Client: The site I'm interested in features a helix-borne phenylalanine, surrounded by side chains from a nanobody (VHH). The target is 6-carboxy-5,6,7,8-tetrahydropterin synthase from the PVC group.

Target: MKISKEFDWEMAHRLLDHESGCRNMHGHSYRMELEIEGEPDESGMIVDFDQVSKILRPLIAELDHSFLCDERDAVLIAFLREQDMKHKVVPFRTTVENLCTYFAGHLQTALAPISNVQGFSMRIYETARNSAVVDVKLREE

Starting nanobody: DVQLQASGGGSVQAGGSLRLSCVASQNIFINSVSGWYRQVPGSQRERVALIVGSFTNYAGSVEGRFTISRDNAKNSIYLQMNNLKPEDSAVYYCRAFTDDSYWGQGTQVTVSS

A model of the two together, with the target as the first chain:
């Protein structure tokens, strides 16, 4: 049996892969689609939706209306600090793939102790048509 | 070479509205942190509003009264200023930031009580 929940946030970032100074700022309305697979327990739930929210909302709140900065982007970080703008520095390139891996890693750790949860699928859209997905299996057959 | 030109300033009574425009010589606003700053004589320029993508940010003193927007087809950003107060009187400058900053010429806004 599967349950689903969605989250969204507004975030800006840029990638440092253009050495000639092509450092385009991207702002996106991100959307996460989460499916959790498992067996209902004695309460009739696979997992409480509020419990899922308690895991993910703090992470999303750090990113919402904020800049996500690759730690190597000293120019952007200095600008944001000078402007007193909300931002988070991370040790990875801010691709939607890496962002999805980041969220999925946190959720995997939090759900691992819940024996009736089999796994989950997490998809993050950076635009209406562009997304990354991570599938996580928590239980071996 | 990117040039920014700000316009739309003027004199208005308190409670009035103005709309500022900033036109770029190239399509820069889509790929930058862009926005509006203001300066009164003897003070530093202060941030008013910024836009990147659909994400906006406002100074607390203007939140709820001012709205920033971008029109990529016209290479322009705008600042709609409603419910103007005398303390909003300043020279307003547009900016586009990438690795360097590009600044427009100022446009004067004067709000009389």
């Amino acid at each position: 049996m599967k349950i689903s929940k969605e989250f969204d946030w507004e975030m800006a970032h840029r990638l440092l892969d253009h050495e000639s100074g092509c450092r385009n700022m991207h702002g996106h309305s991100y959307r996460m689609e989460l499916e959790i697979e498992g067996e209902p327990d004695e309460s009739g739930m696979i997992v409480d939706f509020d419990q899922v929210s308690k895991i993910l909302r703090p992470l999303i709140a750090e990113l919402d209306h904020s800049f996500l900065c690759d730690e190597r982007d000293a120019v952007l970080i200095a600008f944001l600090r000078e402007q007193d703008m909300k931002h988070k520095v991370v040790p990875f390139r801010t691709t939607v793939e890496n962002l999805c891996t980041y969220f999925a890693g946190h959720l995997q750790t939090a759900l691992a102790p819940i024996s009736n949860v089999q796994g989950f699928s997490m998809r993050i859209y950076e635009t209406a048509r562009n997304s990354a997905v991570v599938d996580v299996k928590l239980r071996e057959e | 070479d990117v040039q920014l030109q700000a316009s739309g300033g003027g004199s208005v009574q308190a409670g009035g509205s103005l709309r500022l425009s900033c036109v770029a010589s190239q399509n820069i606003f889509i790929n930058s942190v862009s926005g509006w700053y203001r300066q009164v004589p003897g003070s530093q320029r202060e941030r008013v509003a910024l836009i990147v993508g659909s994400f906006t940010n406002y100074a607390g003193s203007v939140e709820g009264r001012f709205t920033i927007s971008r029109d990529n087809a016209k290479n322009s950003i705008y600042l709609q200023m409603n419910n103007l107060k005398p303390e909003d009187s300043a020279v307003y400058y547009c900016r586009a930031f990438t690795d360097d900053s590009y600044w427009g010429q100022g446009t004067q806004v004067t709000v009389s009580s």

How do they meet?

Consultant: That is target Phe79, numbering each chain sequentially rather than by an antibody scheme. Binder Val33 in CDR1 and Arg95 and Phe97 in CDR3 lie against it. CDR2 covers target Ala12, Met25, Phe67 and Met85, with framework residues helping at Gln83 and Met85. Every structure and change in binding here is a prediction, not a measurement.

Client: What does p.Val52Pro/p.Phe97Leu do to the nanobody?

Consultant: Predicted binding is far weaker. Binder Val52 sits against target Ala12, Met25 and Phe67, and binder Phe97 against target Phe79, but the mutant cannot be placed reliably. Proline may distort CDR2 and leucine may cover the helix less well; their effects cannot be separated.

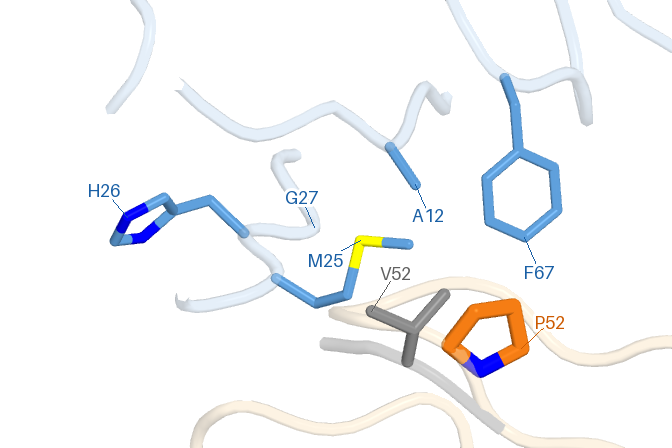
The p.Val52Pro substitution overlaid on the earlier pose, with the old side chain gray, the new one orange and target residues, including Ala12, Met25 and Phe67, blue. The close-ups each come from a single predicted structure, whose polar contacts are dashed; the text goes by what most predictions agree on, which may be fewer bonds.

Client: And p.Val33Ile/p.Asp99Asn?

Consultant: This is predicted to boost binding, and becomes the best design so far. Ile33 keeps valine's target partners, Met25, Phe67 and Phe79, and its extra carbon may fill that hydrophobic space better. Asn99 gives up aspartate's salt bridges to target Arg14 and Arg23, only grazing them. Either substitution could be responsible.

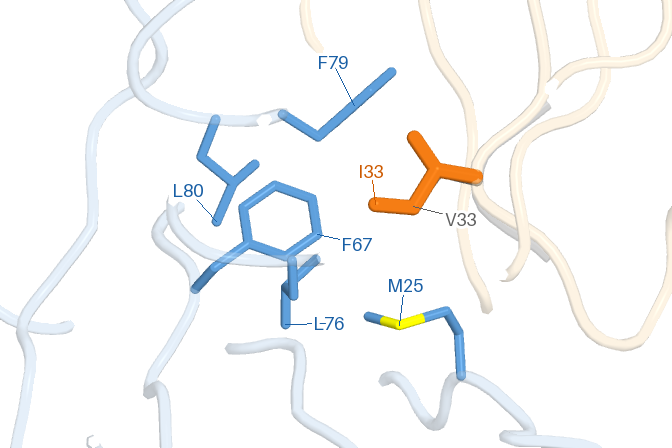
The p.Val33Ile substitution among target Met25, Phe67 and Phe79.

Client: Building on that, what about p.Asn31Lys/p.Arg95Ile?

Consultant: It is expected to reduce affinity, so neither is kept. Like asparagine, Lys31 rests on target Asn24 and forms a backbone hydrogen bond with Met25. Ile95 still meets target Phe79. Binder Phe55 loses touch with target Ser66, but the contacts offer no clear explanation.

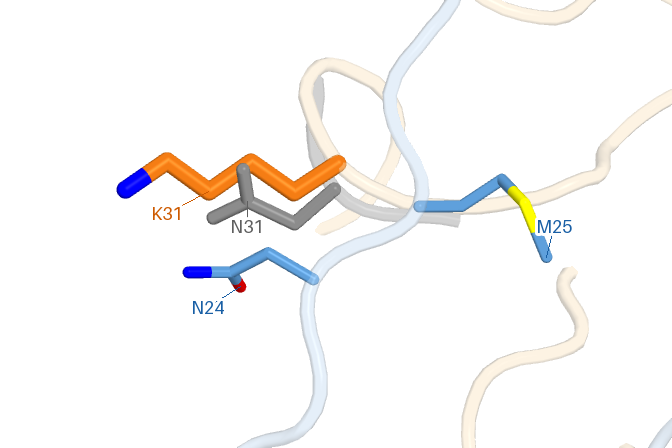
The p.Asn31Lys substitution beside target Asn24 and Met25.

Client: How does p.Ser32Glu/p.Ile33Val fare?

Consultant: Predicted binding is much weaker, with no dependable bound arrangement. Valine trims the side chain facing target Met25, Phe67 and Phe79. Binder Ser32 only skims target Met25, yet a larger, charged glutamate might disturb the loop.

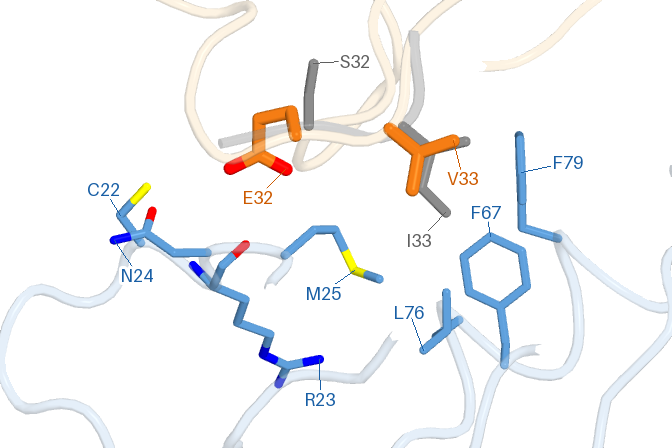
The p.Ser32Glu/p.Ile33Val mutant overlaid on the earlier pose, near target Met25, Phe67 and Phe79.

Client: What about p.Arg95Ile/p.Phe97Met?

Consultant: That pair is predicted to diminish binding sharply. Binder Arg95 and Phe97 both lean on target Phe79, and Phe97 also reaches target Val75. The mutant's placement is uncertain, but losing a long side chain and a flat ring together may leave the helix poorly covered.

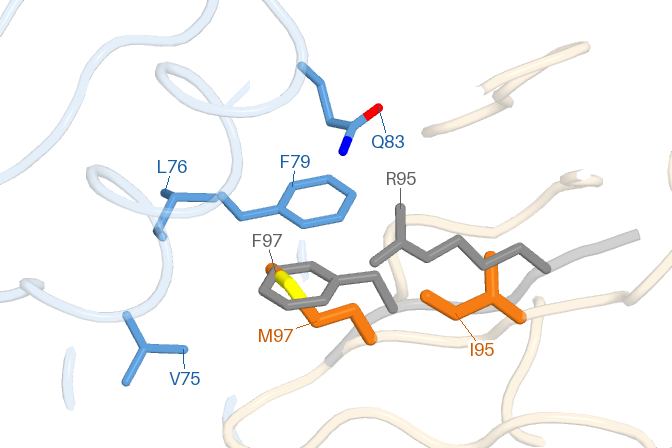
The p.Arg95Ile/p.Phe97Met substitutions by target Val75, Phe79 and Gln83.

Client: And p.Phe97Trp alone?

Consultant: It is expected to enhance affinity, and joins the best design so far. Tryptophan retains the contacts with target Val75 and Phe79 and adds Leu76. As a lone substitution it earns the credit, probably because its broader ring system spans more of the helix's hydrophobic face.

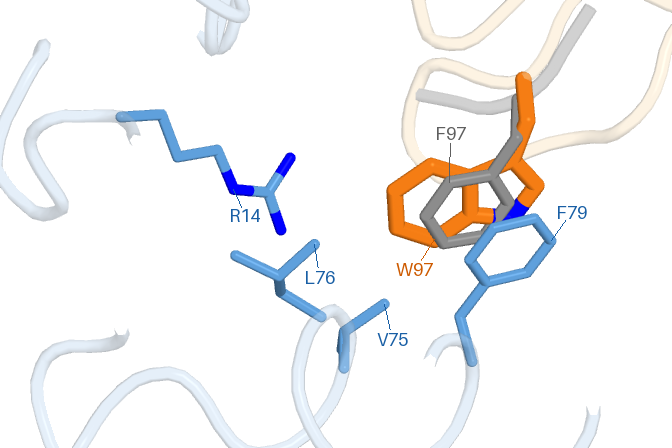
The p.Phe97Trp substitution against target Val75, Leu76 and Phe79.

Client: In CDR2, what comes of p.Gly53Tyr/p.Phe55Thr?

Consultant: Predicted binding is weaker. Binder Gly53 lies lightly by target Gly27, while binder Phe55 covers target Glu10, Ala12, His65 and Phe67. In the mutant the nanobody shifts: Tyr53 meets target Thr101 and Val134, Thr55 makes only glancing contact, and the backbone bond to target Met25 disappears. Added bulk at 53, lost bulk at 55, or both may dislodge it.

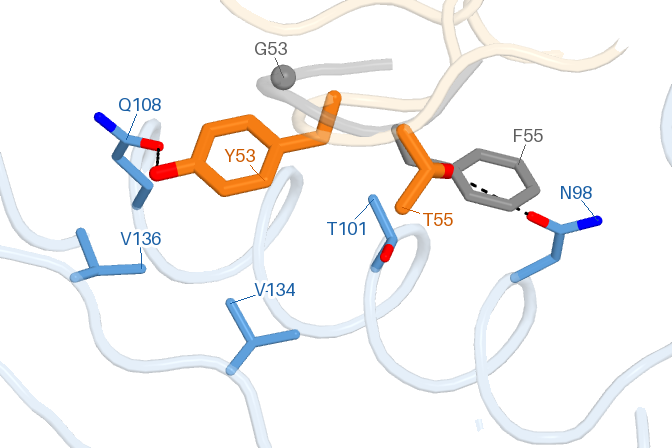
The p.Gly53Tyr/p.Phe55Thr substitutions near target Asn98, Thr101 and Val134, with the old binder overlaid on the new pose.

Client: Suppose we take p.Ile33Val/p.Phe55Leu/p.Asn57Gln/p.Trp97Phe?

Consultant: Expected affinity drops steeply, and no trustworthy pose emerges. The side chains at binder 33, 55 and 97 all shrink, plausibly loosening the fit around target Phe67 and Phe79. The effect of replacing Asn57, which lies against target Met85, is hidden among these.

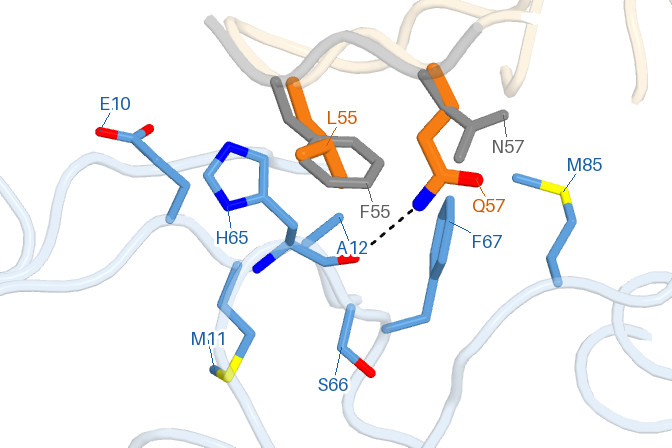
The p.Phe55Leu/p.Asn57Gln substitutions near target His65, Phe67 and Met85.

Client: How about p.Asn31Thr/p.Ser54Arg/p.Trp97Phe/p.Asn99Asp?

Consultant: This mutant is predicted to diminish binding. Thr31 preserves the backbone bond to target Met25, and Arg54, like the serine, hardly engages. Asp99 restores the salt bridges to target Arg14 and Arg23, while Phe97 gives up target Leu76. The recovered charge pairs apparently do not make up for the rest.

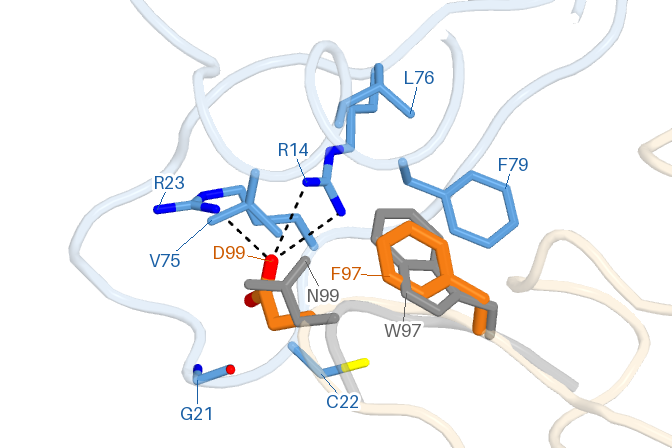
The p.Trp97Phe/p.Asn99Asp substitutions by target Arg14, Arg23, Leu76 and Phe79.

Client: What if tryptophan moves along, in p.Trp97Met/p.Thr98Trp?

Consultant: Predicted binding is far weaker, with no settled position on the target. Binder 97 loses the rings that span target Val75, Leu76 and Phe79. Binder Thr98 merely brushes target Arg14, so a tryptophan there is probably ill placed to take over.

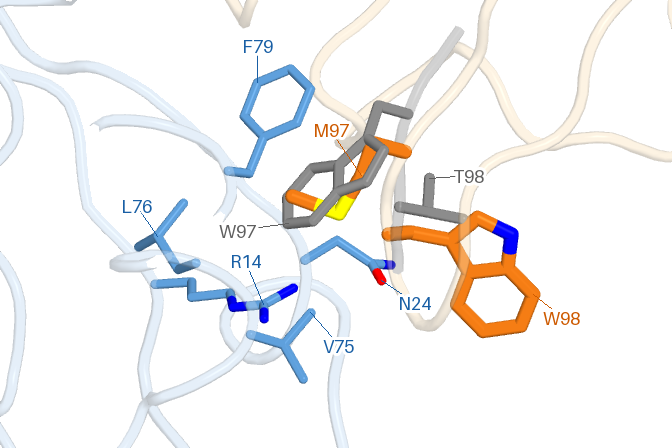
The p.Trp97Met/p.Thr98Trp substitutions near target Arg14, Val75, Leu76 and Phe79.

Client: And p.Ser32Leu/p.Asn57Met?

Consultant: It is expected to reduce affinity greatly. Methionine might seem a good match for target Met85, which binder Asn57 touches, but the mutant yields no reliable contacts to inspect. Binder Ser32, on the edge of target Met25, is again replaced, hinting that the loop needs something small there.

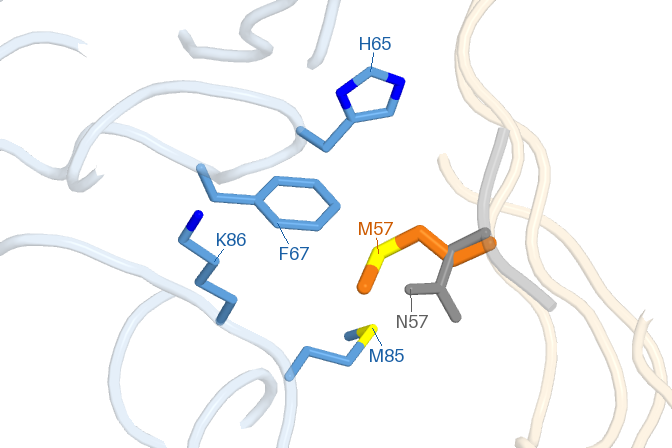
The p.Asn57Met substitution beside target His65, Met85 and Lys86.

Client: What does p.Ile33Val/p.Asn99Tyr give?

Consultant: Much weaker predicted binding. Val33 touches the same target residues as isoleucine. Tyr99 stays against target Val75 but lacks asparagine's hydrogen bond to Arg14, and binder Arg95 comes away from target Phe79. Those losses may contribute, although binder Thr98 gains a backbone bond to target Arg14.

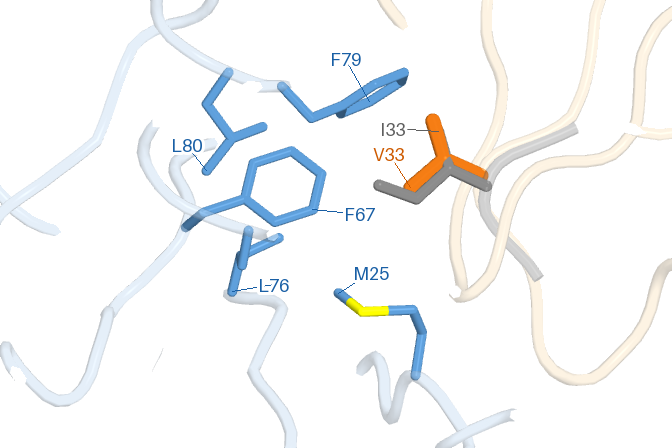
The p.Ile33Val substitution among target Met25, Phe67 and Phe79.

Client: How does p.Leu50Ile/p.Phe55Met compare?

Consultant: Predicted binding is stronger, and both enter the best design so far. Ile50 keeps target Met85 and adds Phe67. Met55 holds phenylalanine's target partners and adds Met11, perhaps because a flexible chain follows this surface better than a rigid ring. Binder Arg47, Ser54 and Thr56 also gain hydrogen bonds to the target backbone, though some packing at target Gln83 and Met85 is lost.

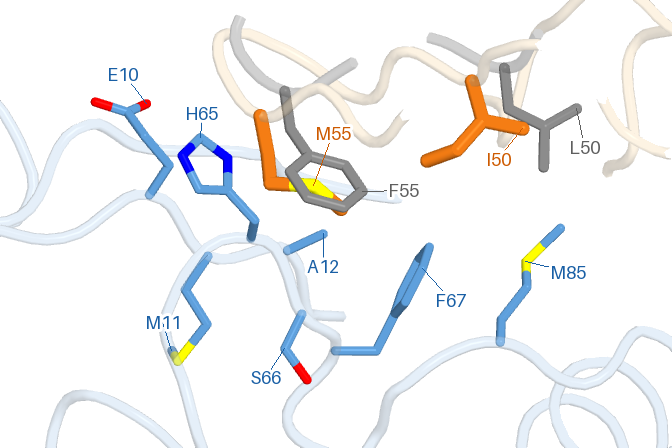
The p.Leu50Ile/p.Phe55Met substitutions against target Met11, Phe67 and Met85.

Client: From there, what about p.Asn31Trp/p.Ser32Asn/p.Ser54Tyr/p.Met55Phe?

Consultant: It is predicted to diminish binding severely, leaving the pose in doubt. Tyrosine replaces the small serine that bonds to target Glu10 and Ser29, and the methionine reaching target Met11 is gone. CDR1 also grows beside target Asn24 and Met25. Crowding is plausible, but no single cause stands out.

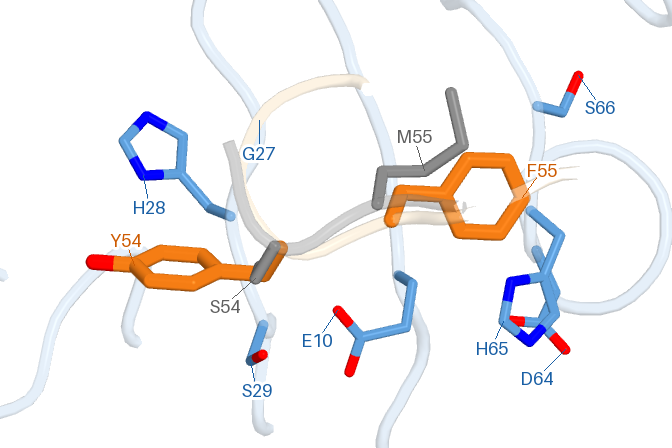
The p.Ser54Tyr/p.Met55Phe substitutions overlaid on the earlier pose, near target Glu10, Ser29 and His65.

Client: And p.Ser54Ala/p.Thr98Val?

Consultant: Predicted binding is essentially unchanged, so the best design so far stands. Ala54 loses serine's hydrogen bonds to target Glu10 and Ser29, but keeps the backbone bond to Gly27 and nestles against His28 and Ser29. Val98 just reaches target Arg23, where threonine has no steady contact. The serine hydroxyl seems dispensable, unless valine offsets its loss.

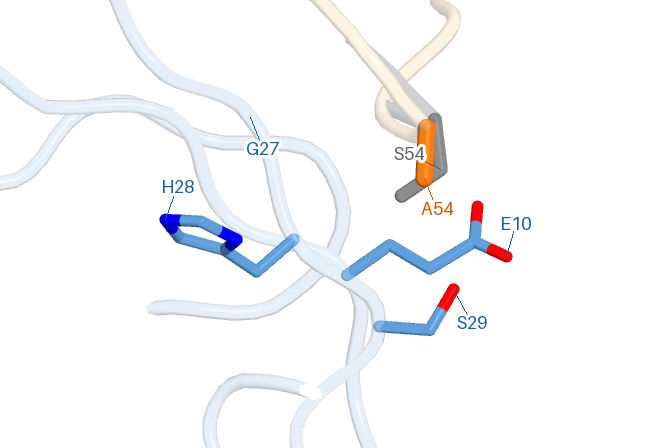
The p.Ser54Ala substitution beside target Glu10, Gly27, His28 and Ser29.

Client: What happens with p.Ser32Lys/p.Gly53Pro/p.Ser54Phe/p.Arg95Ser?

Consultant: Affinity is expected to fall a long way. Pro53 meets target His26, and Phe54 target Gly27 and His28, but the hydrogen bonds at binder 54 vanish, and binder Val52 and Met55 lose some packing. Ser95 gives up target Phe79 and Gln83, and Lys32 finds no lasting partner. The new contacts seem poor compensation.

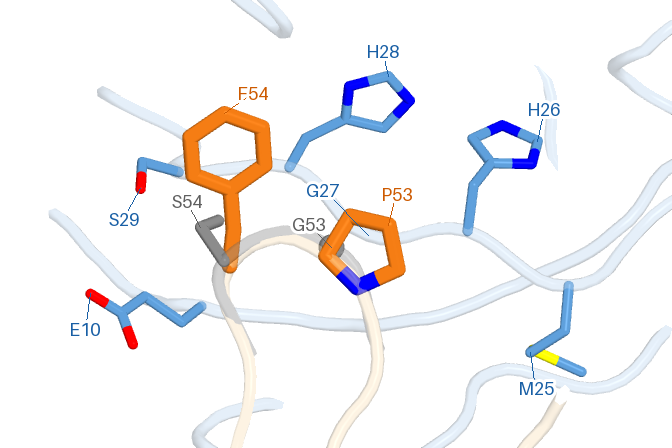
The p.Gly53Pro/p.Ser54Phe substitutions by target His26, Gly27 and His28.

Client: What of p.Ile30Glu/p.Asn31Ile/p.Asn57Gln/p.Thr98Val?

Consultant: This is predicted to boost binding, making it the best design so far. The longer Gln57 keeps the hydrogen bond to the backbone of target His65 and adds one to that of Lys86. Val98 now rests on target Arg23, and binder Ile33 reaches target Met85. Glu30 still only grazes target Met25, and Ile31 preserves asparagine's contacts. Some backbone bonds in CDR2 are lost or exchanged, and the credit belongs to the set.

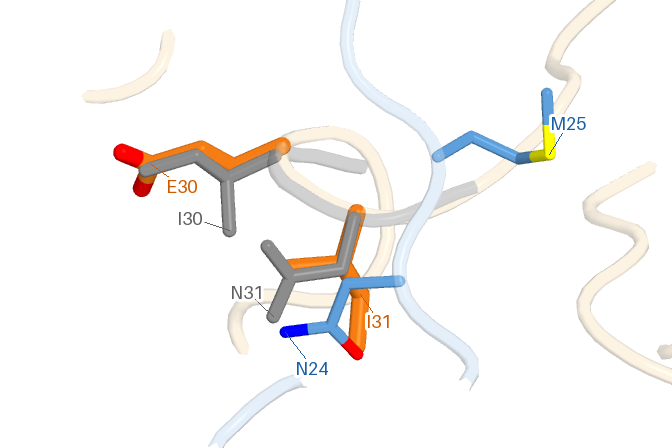
The p.Ile30Glu/p.Asn31Ile substitutions beside target Asn24 and Met25.

Client: And p.Thr56Pro/p.Arg95Lys?

Consultant: Predicted binding is far weaker, without a credible pose. Lysine keeps the charge but may not reproduce how arginine both lies on target Phe79 and bonds to Gln83. Binder Thr56 scarcely contacts target His65, yet proline there could bend CDR2.

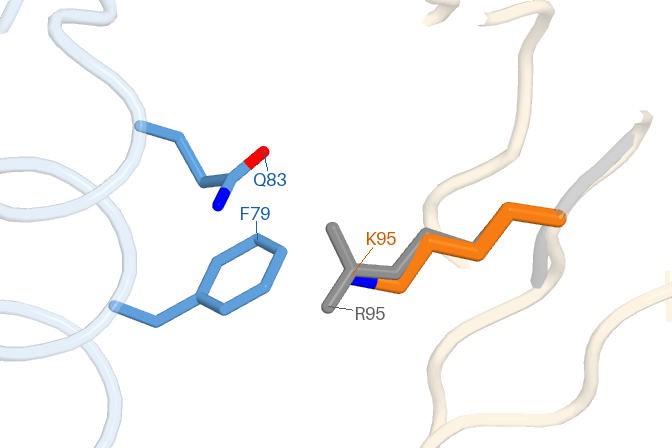
The p.Arg95Lys substitution overlaid on the earlier pose, by target Phe79 and Gln83.

Client: Which design comes out best overall?

Consultant: The one carrying p.Ile30Glu/p.Asn31Ile/p.Val33Ile/p.Leu50Ile/p.Phe55Met/p.Asn57Gln/p.Phe97Trp/p.Thr98Val/p.Asp99Asn. Its predicted binding is far stronger than the starting nanobody's, and its interface is modelled with confidence.

Final nanobody: DVQLQASGGGSVQAGGSLRLSCVASQNIFEISISGWYRQVPGSQRERVAIIVGSMTQYAGSVEGRFTISRDNAKNSIYLQMNNLKPEDSAVYYCRAWVNDSYWGQGTQVTVSS

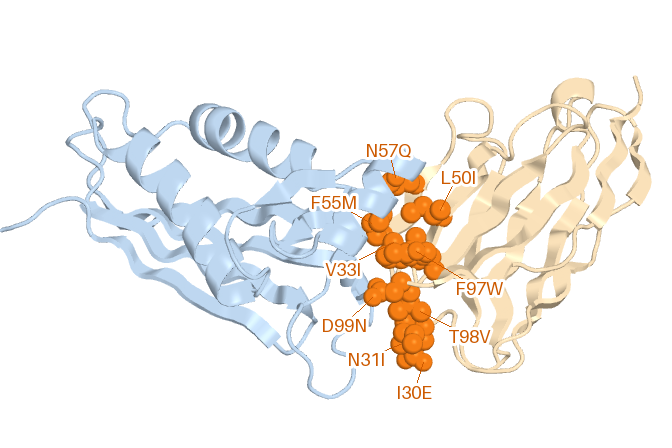
The whole final complex, with the target pale blue, the binder pale orange and side chains that differ from the start as orange spheres.

Client: So what does this target want from a binder?

Consultant: The predictions favor close hydrophobic cover of target Met25, Phe67, Met85 and the Phe79 helix. The clearest case is tryptophan at binder 97. With support only from combined substitutions, they also favor branched side chains at Ile33, Ile50 and Val52, a flexible Met55, and Arg95 across the helix.

Around that core, they favor hydrogen bonds from binder Tyr37, Arg47, Gln57 and Asn99; salt bridges at 99 appear unnecessary. Binder 31 bonds through its backbone with various side chains, while 54 suits a small serine or alanine.

They argue against shrinking binder 33 or 97, replacing Ser32, Gly53 or Arg95, adding bulk at 54, and putting proline in CDR2, though most of these cautions rest on mutants with several substitutions.